# Side-chain changes in a minibinder against omega-hydroxyceramide transacylase

Target, the PNPLA domain of human omega-hydroxyceramide transacylase: ISFSGSGFLSFYQAGAVDALRDLAPRMLETAHRFAGTSAGAVIAALAICGIEMDEYLRVLNVGVAEVKKSFLGPLSPSCKMVQMMRQFLYRVLPEDSYKVTTGKLHVSLTRLTDGENVVVSEFTSKEELIEALYCSCFVPVYCGLIPPTYRGVRYIDGGFTGMQPCAFWT

Starting design, a 66-residue helical minibinder: DVLEEIVDFFARMAERGNISQKRFIADLLSQMKEMLEDSDDDYDDLIERISEIIDRLAEEIEEEDN

The site consists mostly of hydrophobic target loops, including Pro140, Val141, Tyr142, Leu145 and Phe160, together with the stretch from Thr110 to Glu116. Binder helix 1 reaches across both regions, while helix 2 lies along Val141, Tyr142 and Leu145. Residues numbered above 66 are the target's, and the rest are the binder's unless stated otherwise.

All structures and outcomes are computed, so each verdict on binding is a prediction from a modeled interface, not a measurement. Each mutant is made from and compared with the running best, initially the starting design.

## V2I/I6L/F10L/Q31R

In helix 1, Val2 touches Ile146 and Arg154, Ile6 touches Leu112 and Pro147, and Phe10 rests on Pro140 and Phe160. Gln31 in helix 2 meets Leu75, Val141 and Tyr142. The mutant ranks about level with the running best and is not kept. Ile2 adds Pro147, Leu6 shifts to Pro140 and Leu145, Leu10 loses Pro140, and Arg31 keeps only Tyr142, now with a hydrogen bond. Gains and losses may cancel.

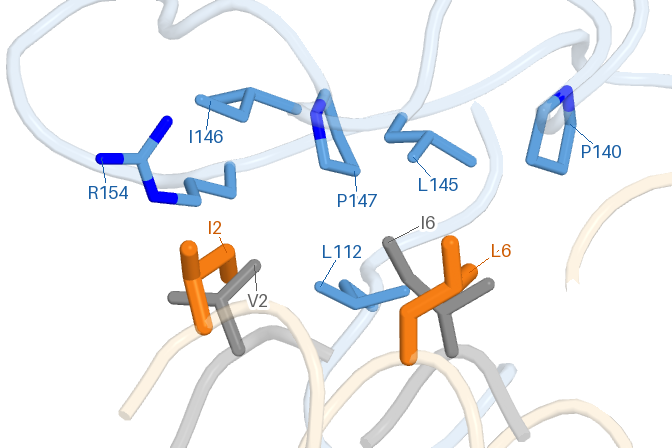
V2I and I6L near target Leu112, Pro140, Leu145 and Pro147, with old side chains gray, new ones orange and target residues blue. Each close-up shows one of several predicted models, with close polar atoms joined by dashes; a bond that most other predictions lack is treated as absent in the text.

## E5H

Glu5 in helix 1 only grazes Leu112 and Thr113. With histidine here, the design scores below the running best. His5 settles against Leu112, but Phe9 loses that residue, Val2 loses Ile146 and Leu3 loses Leu145. The ring may make its contact at the expense of neighboring hydrophobic packing.

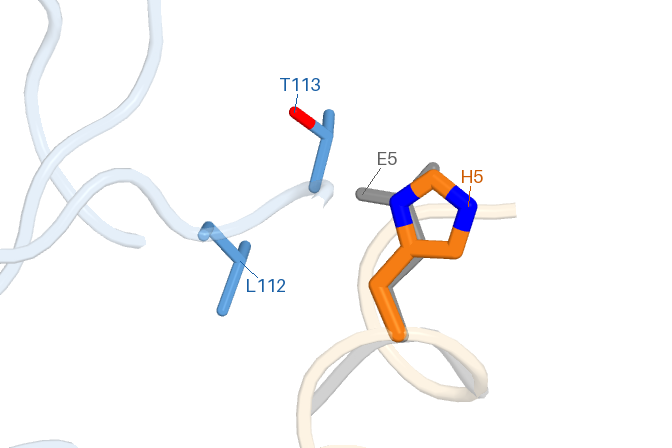
E5H beside target Leu112 and Thr113.

## M32I

Met32 in helix 2 lies against Val141 and Leu145. Changing it to isoleucine is predicted to weaken binding. The mutant cannot be placed reliably on the target, so its contacts are unknown. Isoleucine branches close to the backbone and may lack the reach and flexibility of methionine.

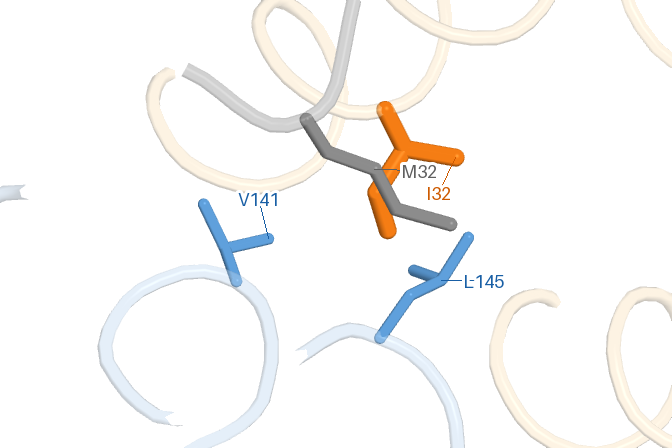
M32I with target Val141 and Leu145.

## F24L

The ring of Phe24 in helix 2 contacts Tyr142 and Phe160. Leucine leaves the ranking essentially unchanged and is not adopted. Leu24 keeps Tyr142 and trades Phe160 for Phe168. Phe10 and Met13 also leave Phe160, for Val141 and Phe168 respectively, so alternative hydrophobic contacts may compensate.

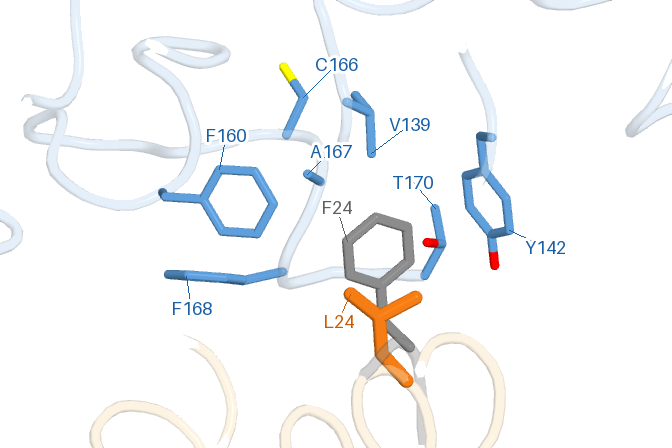
F24L among target Tyr142, Phe160 and Phe168.

## R12L

Arg12 in helix 1 donates a hydrogen bond to the Thr113 backbone. The leucine mutant scores about the same as the running best, which stays in place. Leu12 rests against Asp114, while Phe10 and Met13 move from Phe160 to Val141 and Gly115 respectively. The hydrogen bond appears dispensable, perhaps because packing replaces it.

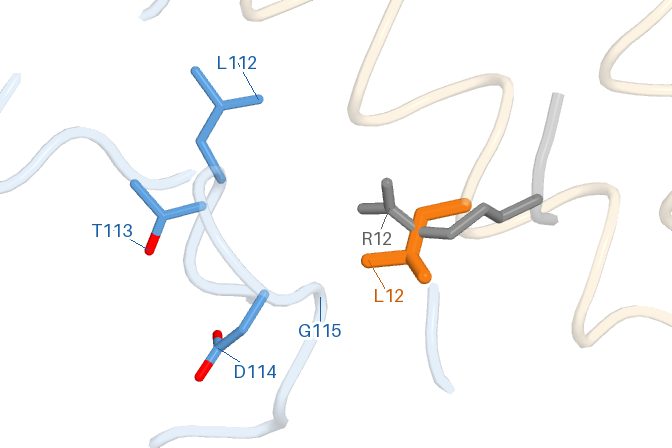
R12L next to target Thr113, Asp114 and Gly115.

## R23Q

Arg23 in helix 2 has no lasting contact with the target. Glutamine makes little difference to the prediction and is not carried forward. It also stays clear of the target, which probably explains the tolerance, although contacts shift elsewhere, with Leu3 moving from Leu145 to Ile146.

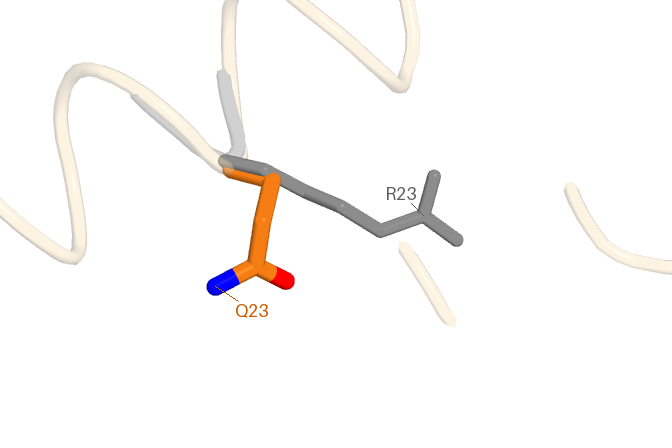
R23Q, with no target residue close enough to be drawn.

## I6L/R12L

Ile6 sits against Leu112 and Pro147, and Arg12 bonds to the Thr113 backbone. With leucine at both helix 1 positions, the mutant comes out slightly ahead in the prediction and becomes the running best. Leu6 reaches Pro140 and Leu145, Leu12 meets Asp114, and Phe10 gains Val141, although Phe24 and Asp27 lose Tyr142. Leucine may fit the hydrophobic loop more comfortably, but neither change can take sole credit: R12L is neutral alone, and I6L appears earlier in a neutral combination.

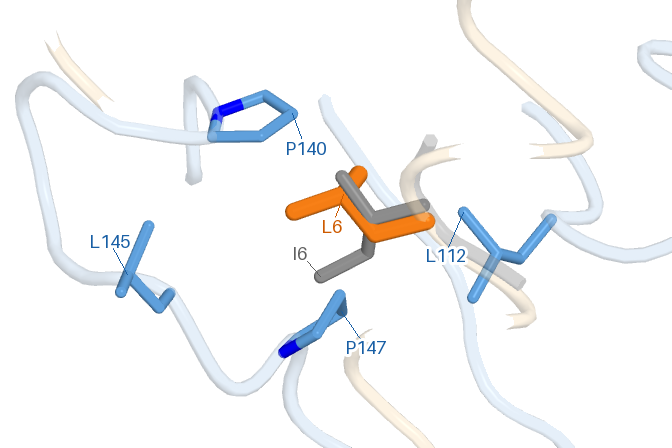
I6L among target Leu112, Pro140, Leu145 and Pro147.

## E5W/R16L

In helix 1, Glu5 brushes Leu112 and Arg154, while Arg16 has no consistent target partner. This mutant ranks far lower than the running best, and no dependable bound arrangement emerges. A bulky ring at position 5 may disturb nearby packing, as histidine seems to, but removing Arg16 could also be responsible.

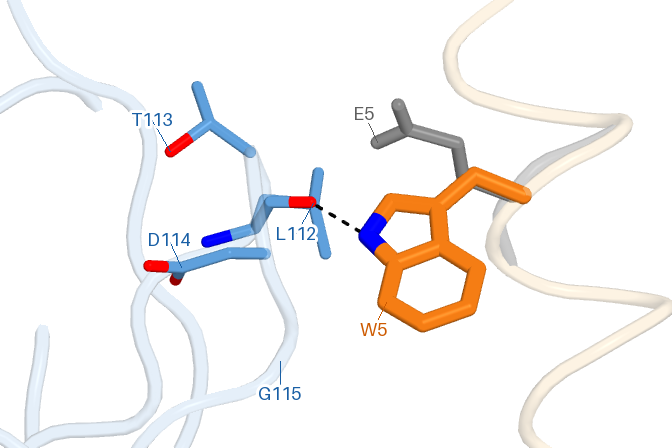
E5W near target Leu112, Thr113 and Asp114, with the old binder laid onto the new pose.

## V2I/F10L/S20R/M35Q

Val2 contacts Ile146 and Arg154, and Phe10 contacts Pro140 and Val141. In helix 2, Ser20 skims Cys166 and Met35 leans on Leu145. The result is a near tie, and the running best stands. Ile2 adds Pro147 and Arg20 reaches Gln164, whereas Leu10 and Gln35 make only glancing contact. New packing may offset the loss of hydrophobic bulk.

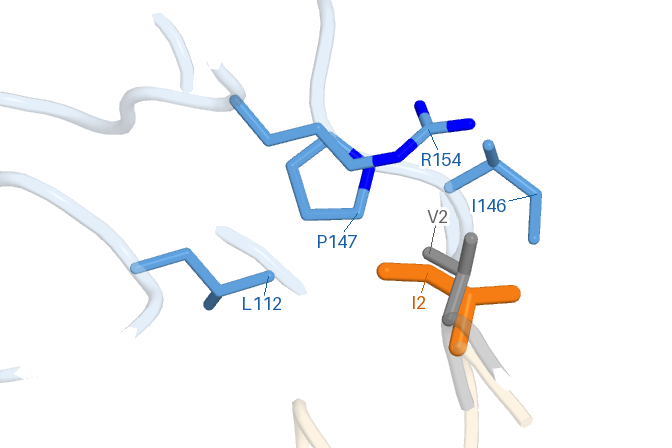
V2I beside target Ile146, Pro147 and Arg154.

## M35L

Met35 touches Leu145. A leucine in its place scores on a par with the running best and is set aside. Leu35 turns to Pro74 and Leu75, and Met13 regains Phe160. This position seems able to exchange one hydrophobic neighbor for another at little cost.

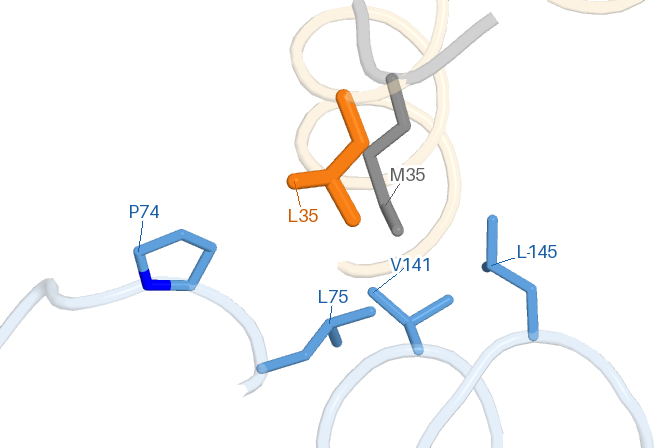
M35L with target Pro74, Leu75, Val141 and Leu145.

## M32V

In the running best, Met32 rests on Leu145. The valine mutant comes out behind in the prediction. Val32 scarcely reaches Val141 or Leu145, and Leu12 and Phe24 lose contacts too. Together with M32I, this suggests that shorter, β-branched side chains, which also suit helices less well, cannot stand in for methionine here.

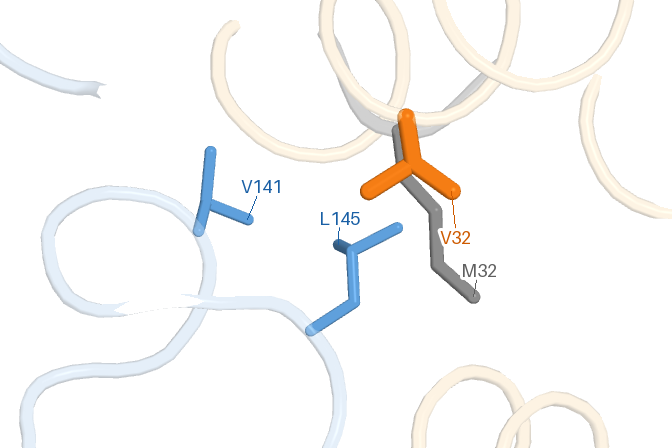
M32V facing target Val141 and Leu145.

## F24V

Phe24 now lies against Phe160 and Pro165. Valine ranks about equally and is not retained. Val24 has no persistent target contact, while Asp27 recovers its hydrogen bond to Tyr142. Either that bond compensates or the phenyl ring contributes little.

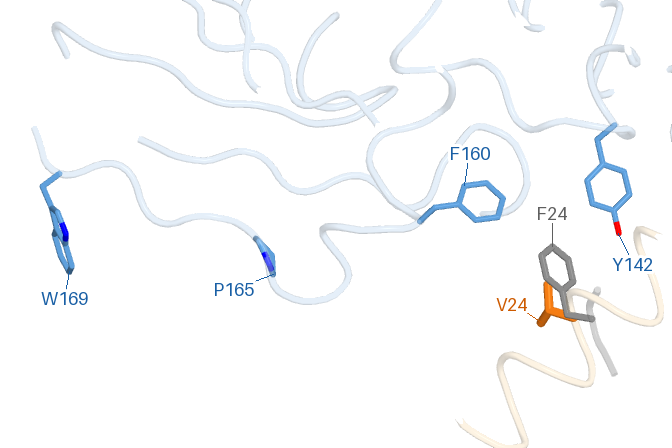
F24V near target Tyr142, Phe160 and Pro165.

## F24Y

This change adds a hydroxyl to the Phe24 ring, which touches Phe160 and Pro165. The mutant scores slightly above the running best and replaces it. Tyr24 keeps Phe160, and Met13 returns to that residue. No hydrogen bond from the hydroxyl to the target appears, so the small gain may reflect better packing around Phe160.

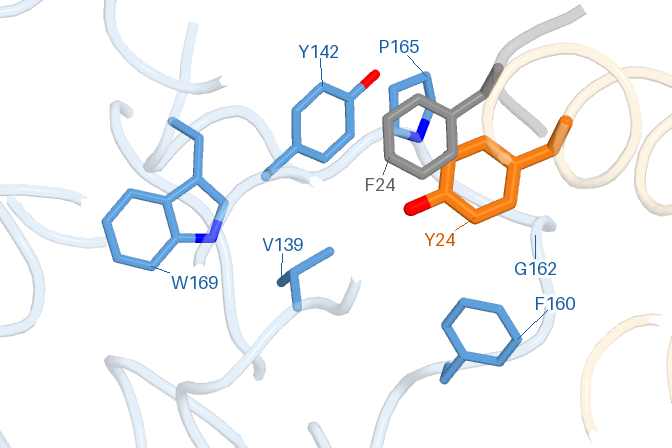
F24Y among target Tyr142, Phe160, Gly162 and Pro165.

## Q31R

Gln31 forms a hydrogen bond with Tyr142. Arginine is predicted to leave binding about the same, and the running best is unchanged. Arg31 preserves the bond and also lies against Tyr142, but a salt bridge between Arg16 and Glu116 disappears, possibly cancelling any benefit.

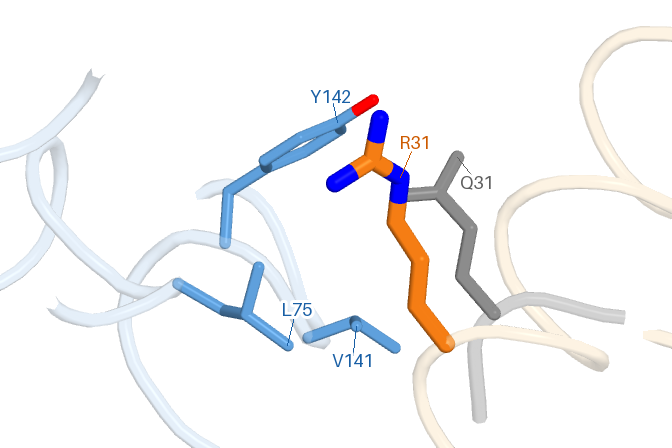
Q31R beside target Leu75, Val141 and Tyr142.

## M35Q/A58R

Met35 contacts Leu145, whereas Ala58 in helix 3 has no stable target contact. The pair comes out roughly even with the running best and is not kept. Gln35 moves to Leu75, Arg58 remains unengaged, and Leu3 gains Ile146. Position 35 apparently tolerates a polar side chain of similar length.

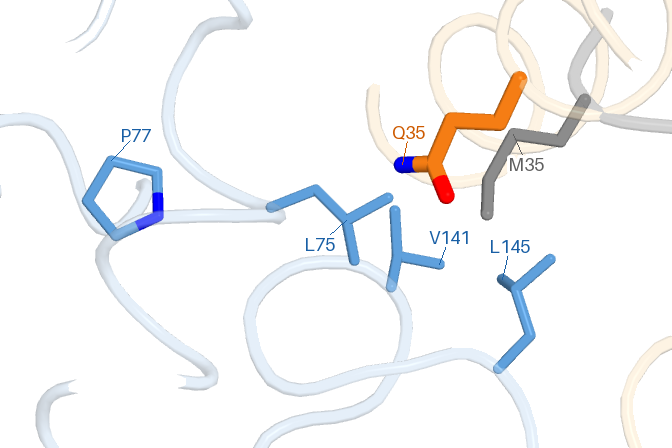
M35Q with target Leu75, Val141 and Leu145.

## D1S/E15K/Q31R/M35Q

Asp1 at the N-terminus and Glu15 in helix 1 lack regular target partners. Gln31 bonds to Tyr142, and Met35 touches Leu145. Together the changes are predicted to strengthen binding, and this mutant becomes the running best.

Gln35 keeps Leu145 while its amide bonds to the Val141 backbone, a plausible match for a hydrophobic loop with an accessible main chain. Arg31 lies against Tyr142 without the hydrogen bond, and Leu3 gains Ile146. Ser1 and Lys15 stay off the target but make the binder less negative. Since Q31R and M35Q/A58R are each neutral, the gain may come from the combination or from the altered charge.

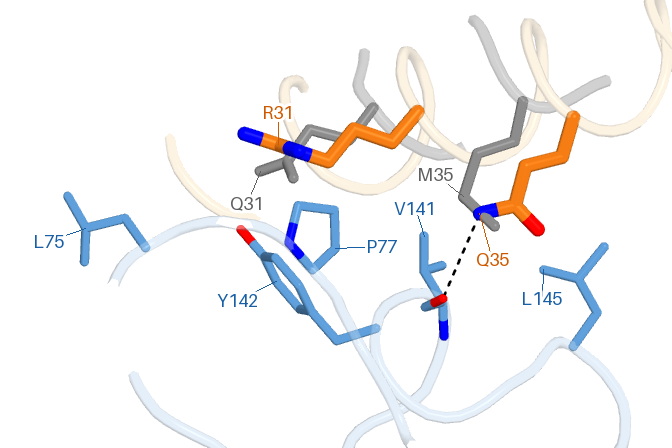
Q31R and M35Q near target Val141, Tyr142 and Leu145.

## F9L/Q21H

Phe9 in helix 1 nestles among Thr110, Leu112, Gly115, Ile156 and Phe160, while Gln21 in helix 2 currently has no settled contact. The mutant ranks lower than the running best. Leu9 retains only Leu112, and Leu6, Phe10 and Leu12 also lose contacts, although His21 touches Met163 and bonds to its backbone. Incomplete filling of the Phe9 pocket is the likely cause, though neither change is tested alone.

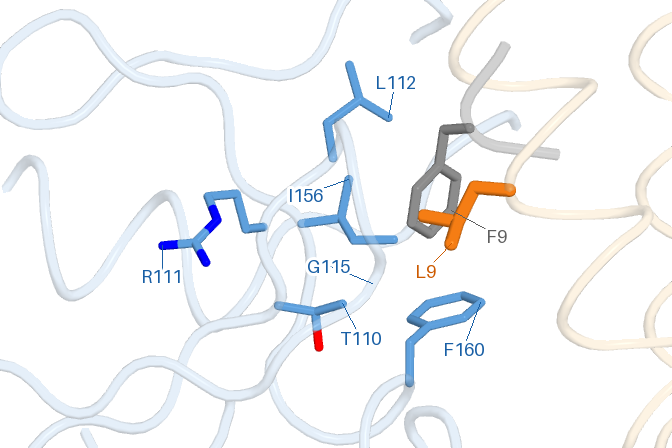
F9L among target Thr110, Leu112, Gly115, Ile156 and Phe160.

## Y24F/Q35M/A58E/E59A

Tyr24 rests on Phe160, and Gln35 touches Leu145 and bonds to the Val141 backbone. Ala58 and Glu59 in helix 3 make no sustained contact. This mutant scores below the running best and is discarded. Phe24 adds Tyr142 and Trp169, but Met35 keeps Leu145 without the backbone bond, and Leu3 loses Ile146. Reversing the earlier changes at positions 24 and 35 may explain the drop, though an effect from helix 3 cannot be excluded.

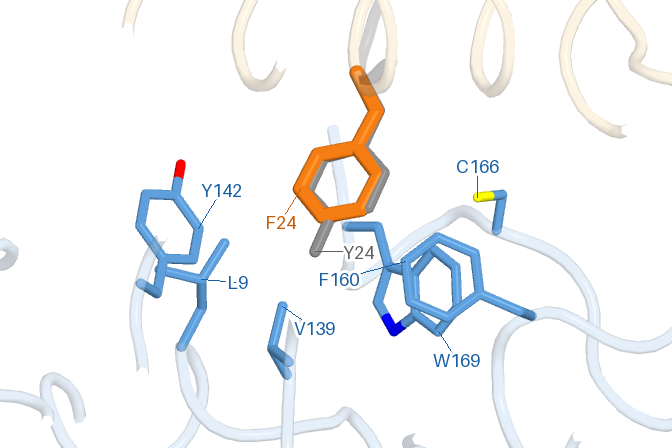
Y24F near target Tyr142, Phe160 and Trp169, with the old binder laid onto the new pose.

## The final design: D1S/I6L/R12L/E15K/F24Y/Q31R/M35Q

The best design overall: SVLEELVDFFALMAKRGNISQKRYIADLLSRMKEQLEDSDDDYDDLIERISEIIDRLAEEIEEEDN

It ranks far higher than the starting design, and its interface is predicted with moderate confidence.

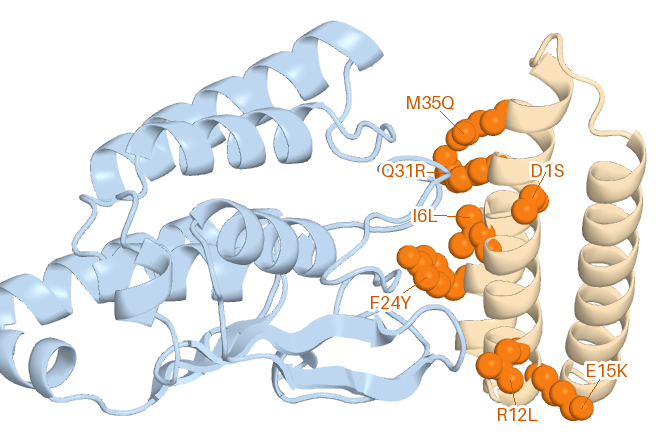
The whole final complex, with the target pale blue, the binder pale orange and side chains that differ from the start as orange spheres.

## What the target wants from a binder

The predictions favor a hydrophobic face on helix 1, centered on an aromatic Phe9 between Leu112, Ile156 and Phe160. Val2, Leu3, Leu6 and Phe10 cover the target loop around Pro140, Leu145 and Ile146. Further along, Leu12 meets Asp114, Met13 meets Gly115 and Phe160, and Arg16 bonds to the Asp114 backbone and pairs with Glu116.

On helix 2, they favor Leu28 against Val141, Tyr142 and Phe160, and a long, flexible Met32 on Leu145. Tyrosine has a slight edge at position 24, which also accepts smaller hydrophobic residues. Arg31 on Tyr142 and Gln35 at the Val141 backbone are favored as part of a set with Ser1 and Lys15.

The predictions argue against β-branched residues at position 32 and histidine at position 5. Less certainly, because the evidence comes from combined changes, they also disfavor shrinking Phe9, pairing Trp5 with the loss of Arg16, and giving up the polar groups of Tyr24 and Gln35 together.